# Designing a minibinder for CheW

The target is CheW from Minwuia, a coupling protein of bacterial chemotaxis. Its site spans several strands and loops, mixing nonpolar side chains with polar and charged ones. The binder is a helical protein of 89 residues.

Target sequence: MKKSKDVRVGLSESRSIVTSFLGSQMFGLPILSVNDIIRSQALTRVPLAPPEVAGVLNLRGRVVTAIDMRRRFGMPPSESRDKISIVAVHNGEWYSLLFDRVGEVVPVDRVVFEPNPPTLKPQLAELSTCVAKLPDALMVILDIGKVLSIGSDLPVLSEA

Starting binder: QTRREAFRELRRLAREQLREVKRQIEAGESESPPEYRERRAANGEPPTPSQEEAIRYIAKAIARTFFRLMGDDDFSRDELERELLEELR

This is the structural model for those sequences.
Amino acid sequence: MKKSKDVRVGLSESRSIVTSFLGSQMFGLPILSVNDIIRSQALTRVPLAPPEVAGVLNLRGRVVTAIDMRRRFGMPPSESRDKISIVAVHNGEWYSLLFDRVGEVVPVDRVVFEPNPPTLKPQLAELSTCVAKLPDALMVILDIGKVLSIGSDLPVLSEA
Amino acid sequence: QTRREAFRELRRLAREQLREVKRQIEAGESESPPEYRERRAANGEPPTPSQEEAIRYIAKAIARTFFRLMGDDDFSRDELERELLEELR
Repeated sequence: MKKSKDVRVGLSESRSIVTSFLGSQMFGLPILSVNDIIRSQALTRVPLAPPEVAGVLNLRGRVVTAIDMRRRFGMPPSESRDKISIVAVHNGEWYSLLFDRVGEVVPVDRVVFEPNPPTLKPQLAELSTCVAKLPDALMVILDIGKVLSIGSDLPVLSEA
Repeated sequence: QTRREAFRELRRLAREQLREVKRQIEAGESESPPEYRERRAANGEPPTPSQEEAIRYIAKAIARTFFRLMGDDDFSRDELERELLEELR
């Protein structure tokens, strides 16, 4: 079935993957989805925003929503104050994705993409479409659209 | 009560963000968003907006961003947008 390869459309065009980390868990984002990588800045908290929203920040005159990726995945908070912001774009909108750190940029032809294994934690599987094998790590490829579907793309809850 | 306090704080934060962006644009420390420049070009307008046009676009973008974070209440978004545009008077 070719459906599992639909996740590679952006990856094929990107030719490279930006790697990032939350604790020991490695993530990958297609480089064409990344506008910038910067050290995290002071955030302005927004009342009533979903808990995954860390706040907003001003990026050179653009107000950008910051997403706390640890909270997005249901992980405990990091003790470190030093975070890295990966500025991603989705449907013309910019978002700051807060990670513990950024790793290397990896060429797409150096990895093998596989479907999410059944042992992948549900929180990770819900926000990813596949994994990529590296010699020493398993990288979870993020589905940027799902990551950014806070409050507006929640599944329609039909009464059961 | 708590909801009203949250909305009051949200509006204060939005105005604060607008003032800072306005200052940056007027000081030449900021550039217009690429997607806004593309939209303008597609409409037959000069891609680079005037300072007033850029600031007004940003005010609307701030309103959209804060509304998206709180829900789909179109009335609340319109009120925030109007308030921000009035701030620019």

All structures here are computer models, and all binding effects are predicted from them rather than measured. Each design mutates the incumbent, the best binder so far, and is compared with it.

## 1. E9H and V21L

Problem: Are E9H and V21L together likely to hurt the interaction?

Solution: Yes, they are predicted to hurt it. In the binder's first helix, Glu9 rests against target Pro47 and Val21 against target Gly61. The double mutant has no reliable placement, so neither mutation can be singled out. The incumbent stays.

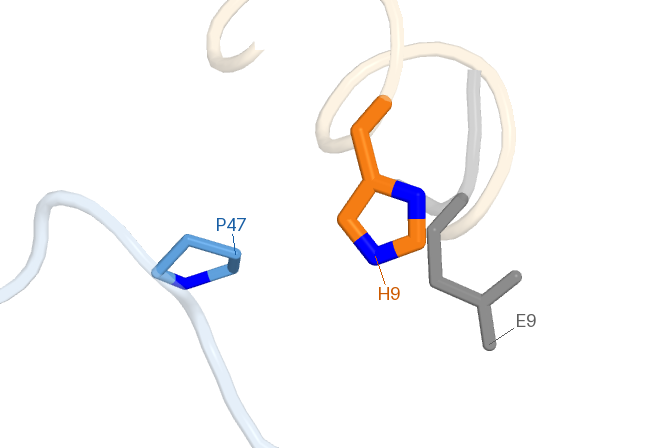
E9H near target Pro47, with the old side chain gray, the new one orange and target residues blue. In every panel, a dashed line is a polar contact in that particular model; the discussion ignores those that don't recur across predictions.

## 2. E9H

Problem: How does E9H alone compare with the incumbent in affinity?

Solution: It is predicted to fall short and is dropped. A mostly neutral ring replaces the acid beside target Pro47, and again no dependable complex emerges. The setback therefore does not require V21L, though its cause is unclear.

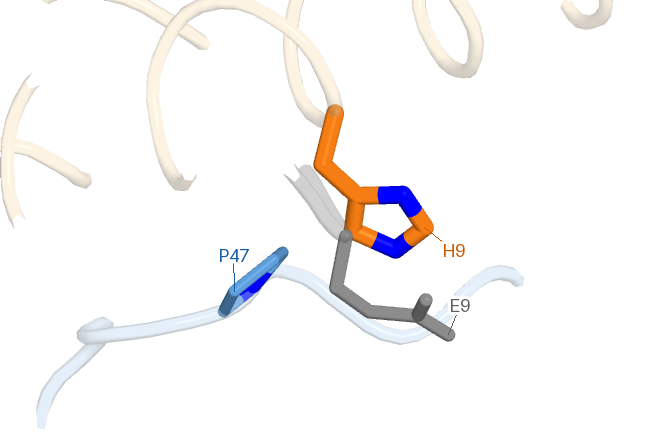
E9H beside target Pro47.

## 3. L13I and A61S

Problem: Do L13I and A61S help or harm binding?

Solution: They help, by prediction, and both are kept. Ile13 in the first helix lies against target Thr44 and Pro47, as leucine does. Position 61 in the third helix has no lasting contact either way. Isoleucine's branching may fit better, but the credit cannot be divided.

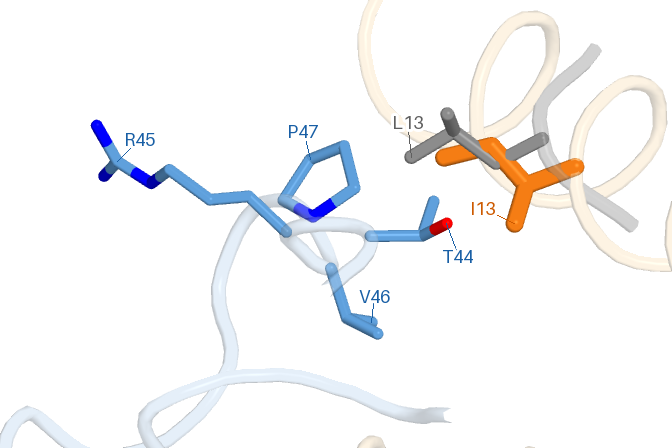
L13I with target Thr44, Arg45, Val46 and Pro47.

## 4. M70A

Problem: Would M70A make the binder better?

Solution: Probably, yes, and it carries forward. Met70 in the third helix reaches target Pro47 and Leu48, while alanine meets only Leu48. A small side chain may preserve the useful nonpolar contact without crowding this loop.

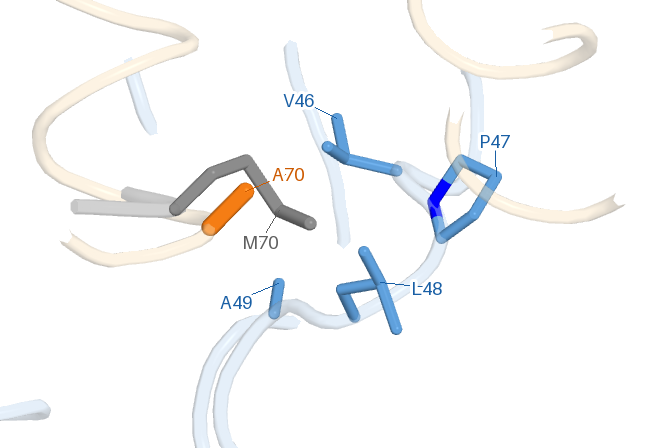
M70A with target Val46, Pro47, Leu48 and Ala49.

## 5. Q24K and I62R

Problem: Could Q24K and I62R boost binding?

Solution: No, they are expected to reduce it sharply and are discarded. Binder Gln24 hydrogen-bonds to target Asn58 and the Gly61 backbone, while binder Ile62 leans on target Val63. The mutant cannot be placed reliably. Positive charges may suit neither spot, particularly near target Arg60 and Arg62, but either mutation could be responsible.

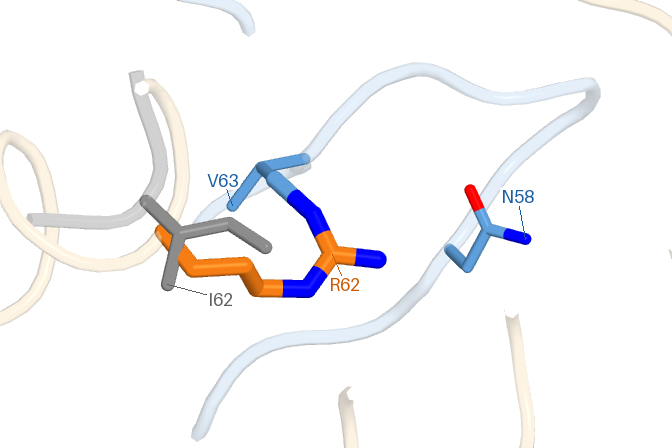
I62R with target Asn58 and Val63.

## 6. N43Y

Problem: Is N43Y likely to hurt the interaction?

Solution: Yes, the model predicts that it does, so the incumbent stands. Asn43 in the second helix has no consistent partner. Tyrosine finds target Leu32, but with the binder docked differently, so the new contact does not simply add to the existing interface.

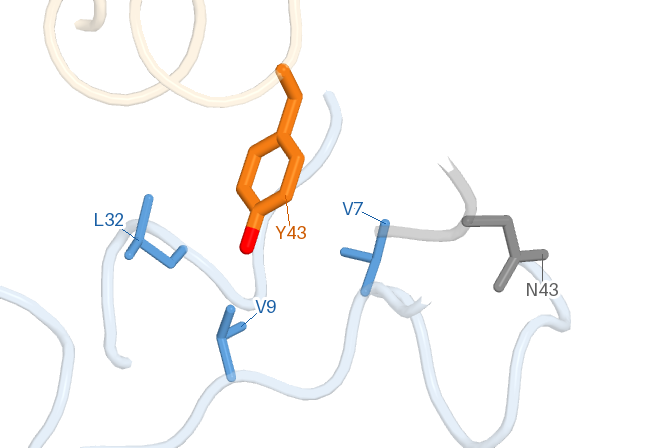
N43Y with target Val7, Val9 and Leu32, the old binder superimposed on the new pose.

## 7. V21Q and E35Q

Problem: How does the V21Q and E35Q variant compare in affinity?

Solution: It is expected to fall far short and is set aside. Binder Val21 sits against target Gly61, and Glu35 in the second helix forms a salt bridge with target Arg62. No trustworthy arrangement emerges with the glutamines. Losing the nonpolar contact, the charge pair or both could explain this.

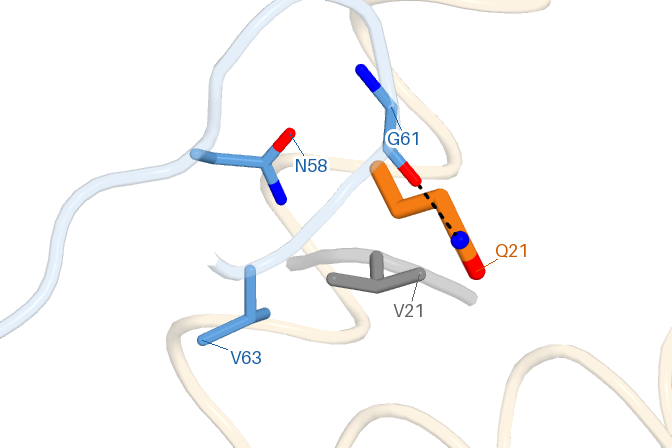
V21Q with target Asn58, Gly61 and Val63.

## 8. F66E

Problem: Does F66E help or harm binding?

Solution: It harms predicted binding greatly and is rejected. Phe66 in the third helix covers target Val46 and Val56, whereas the glutamate variant has no convincing placement. These valines probably need a nonpolar partner, as burying a charge against them is costly.

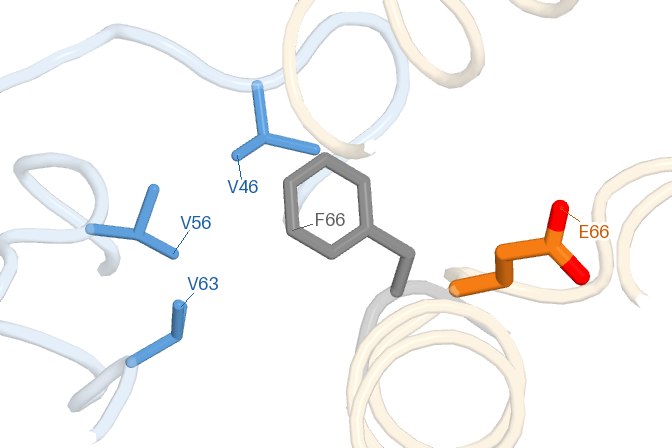
F66E with target Val46, Val56 and Val63, the variant superimposed on the earlier design's pose.

## 9. F66N

Problem: Would F66N make the binder better?

Solution: Probably not; it looks far worse, and Phe66 stays. Asparagine only grazes target Val46, Pro47 and Leu48. The binder shifts, separating its Ile62 from target Val63 and its Ala70 from target Leu48. Since a neutral replacement also fares badly, losing the large nonpolar ring seems the shared problem.

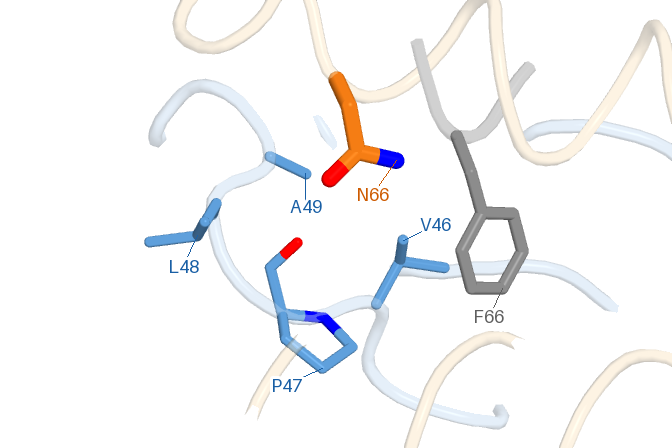
F66N with target Val46, Pro47, Leu48 and Ala49, the old binder superimposed on the new pose.

## 10. R64K

Problem: Could R64K boost binding?

Solution: No, predicted binding stays level, so arginine remains. In the incumbent, this third-helix residue only brushes target Glu93, while lysine forms a salt bridge with it. Either positive side chain appears adequate here.

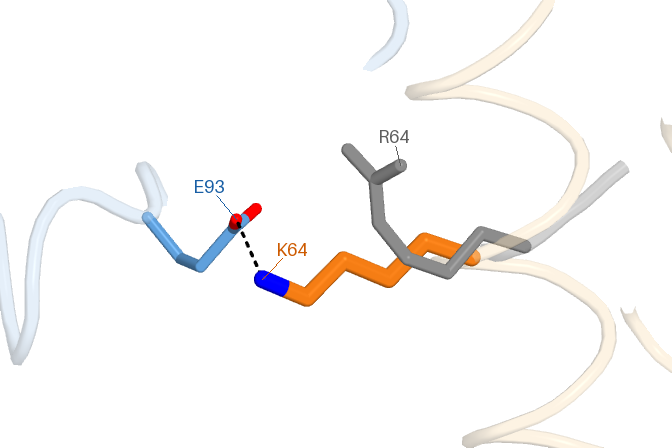
R64K beside target Glu93.

## 11. T65I

Problem: Is T65I likely to hurt the interaction?

Solution: No, it is actually expected to help, and it is adopted. The binder's Thr65, in the third helix, skims the target's own Thr65. Isoleucine instead settles against target Val63, plausibly a better nonpolar match.

The binder also shifts. Its Thr2 gains target Leu48, Ala6 gains target Pro47, and Glu16 hydrogen-bonds to target Thr44. Its Phe7, Ile13 and Val21 leave target Leu48, Pro47 and Gly61, respectively.

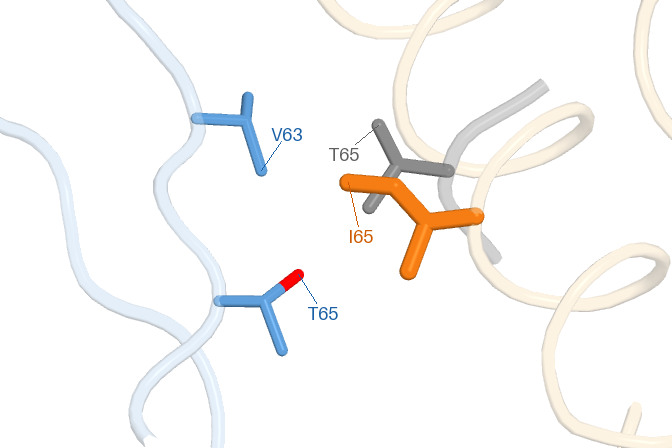
T65I with target Val63 and Thr65.

## 12. I58N

Problem: How does I58N compare with the incumbent in affinity?

Solution: It is predicted to outperform the incumbent and replaces it. Ile58 in the third helix makes slight contact with target Val63, and asparagine makes equally light contact with target Gly61 and Arg62.

The gain may come from another shift, which brings binder Leu10, Ile13 and Gln17 against target Val46, Pro47 and Val56, respectively. The contacts gained in the previous design by binder Thr2, Ala6 and Glu16 disappear.

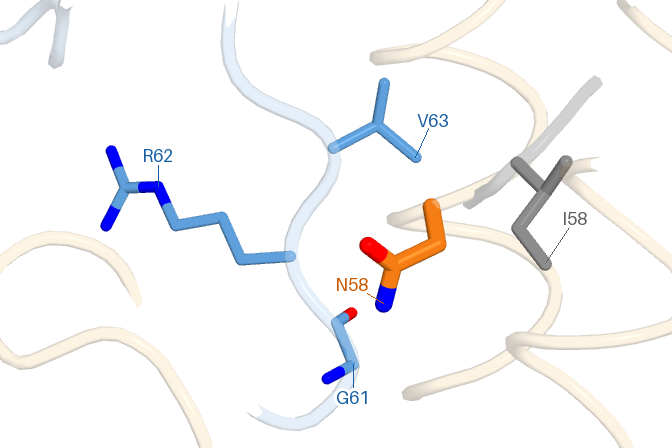
I58N with target Gly61, Arg62 and Val63.

## 13. Q1P and F7L

Problem: Do Q1P and F7L help or harm binding?

Solution: They help in the model, and both carry forward. The binder's first residue has no stable contact before or after. In the first helix, Leu7 nestles against target Leu48, which phenylalanine only grazes. Binder Leu69 gains target Ala49, while binder Gln24 loses its hydrogen bond to the target's Gly61 backbone. Closer nonpolar packing is a plausible cause, though neither mutation is tested alone.

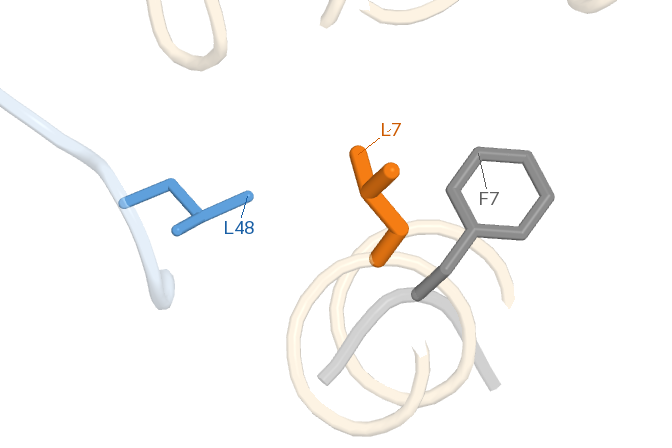
F7L beside target Leu48.

## 14. R56E

Problem: Would R56E make the binder better?

Solution: Probably not; it looks unchanged and is not kept. Neither side chain at this third-helix position consistently reaches the target, which may be why reversing the charge matters so little.

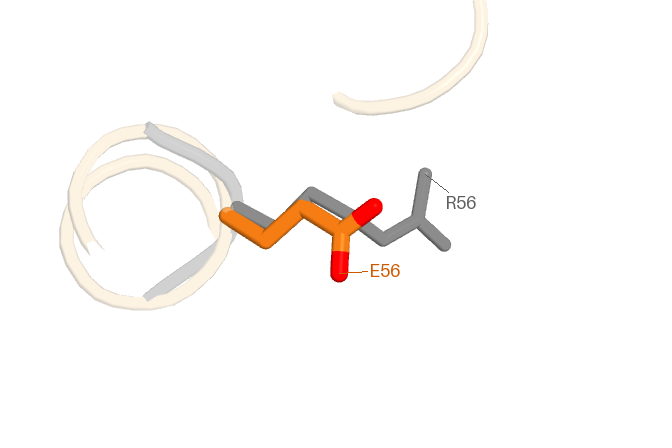
R56E, with no target residue close enough to draw.

## 15. N43Y

Problem: Could N43Y boost binding in the present incumbent?

Solution: No, it is predicted to reduce binding and is dropped again. Neither asparagine nor tyrosine holds a target contact, yet the binder shifts. Its Ile13 gains target Thr44, and its Gln17 and Glu20 engage target Asn58. Meanwhile, binder Arg3 leaves target Leu48, and hydrogen bonds from binder Gln24 to target Asn58 and binder Glu31 to the target's Arg60 backbone break. Both tests suggest that tyrosine here disturbs the docking.

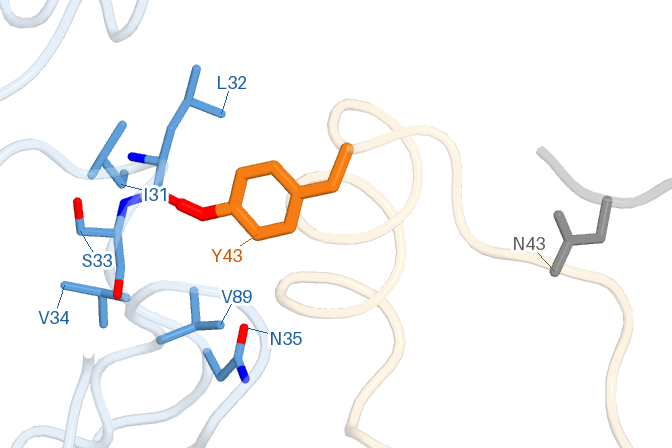
N43Y with target Ile31, Leu32, Ser33, Val34, Asn35 and Val89, the old binder superimposed on the new pose.

## 16. E9H

Problem: Is E9H likely to hurt the interaction in the present incumbent?

Solution: No, the modelled interaction stays about the same, and Glu9 is retained. Histidine rests on target Pro47 just as glutamate does. The earlier penalty thus seems to depend on the surrounding design, perhaps because the improved interface tolerates more.

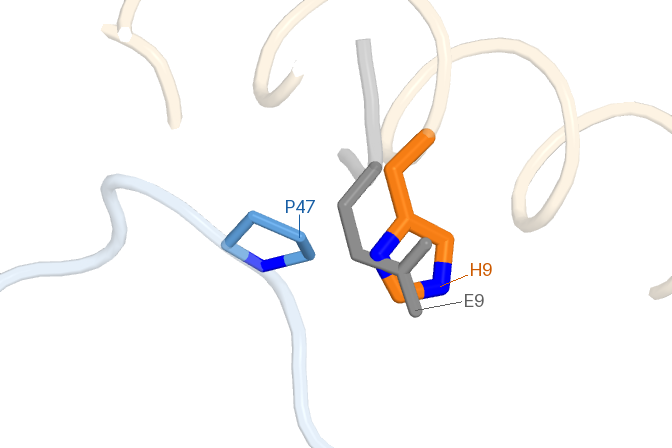
E9H next to target Pro47.

## What this target wants

The best design comes from design 13 and carries Q1P, F7L, L13I, I58N, A61S, T65I and M70A. It is predicted to bind far better than the start, with a confidently modelled interface.

Final binder: PTRREALRELRRIAREQLREVKRQIEAGESESPPEYRERRAANGEPPTPSQEEAIRYNAKSIARIFFRLAGDDDFSRDELERELLEELR

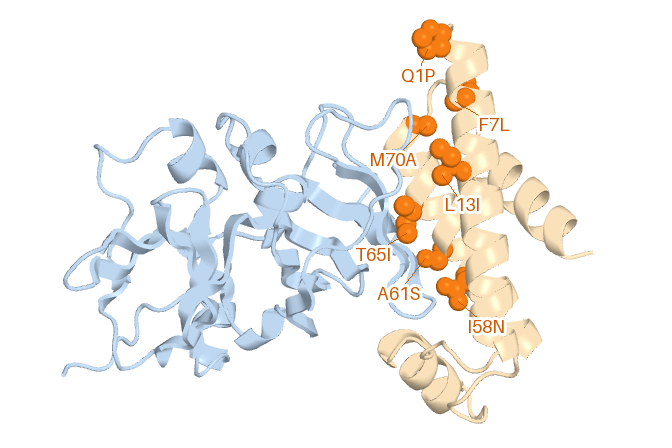
The final complex, with the target pale blue, the binder pale orange and side chains that differ from the start as orange spheres.

The predictions favor a nonpolar center. Binder Phe66 covers target Val46 and Val56, Ile62 and Ile65 meet target Val63, and Leu69 spans target Val46, Ala49 and Val53. Binder Leu7, Leu10 and Ile13 line the target loop from Val46 to Leu48. Small alanine is preferred to methionine at binder position 70, and asparagine to isoleucine at 58.

Around this center, the model pairs polar groups. Binder Glu31 and Glu35 form salt bridges with target Arg60 and Arg62, and binder Arg64 with target Glu93, where lysine appears comparable. Binder Gln24 and Arg68 hydrogen-bond to target Asn58 and Tyr95. Most of these pairings are not tested individually.

The predictions argue most strongly against glutamate or asparagine at binder position 66 and the combinations Q24K with I62R and V21Q with E35Q. They also disfavor tyrosine at binder position 43, while histidine at 9 is at best neutral.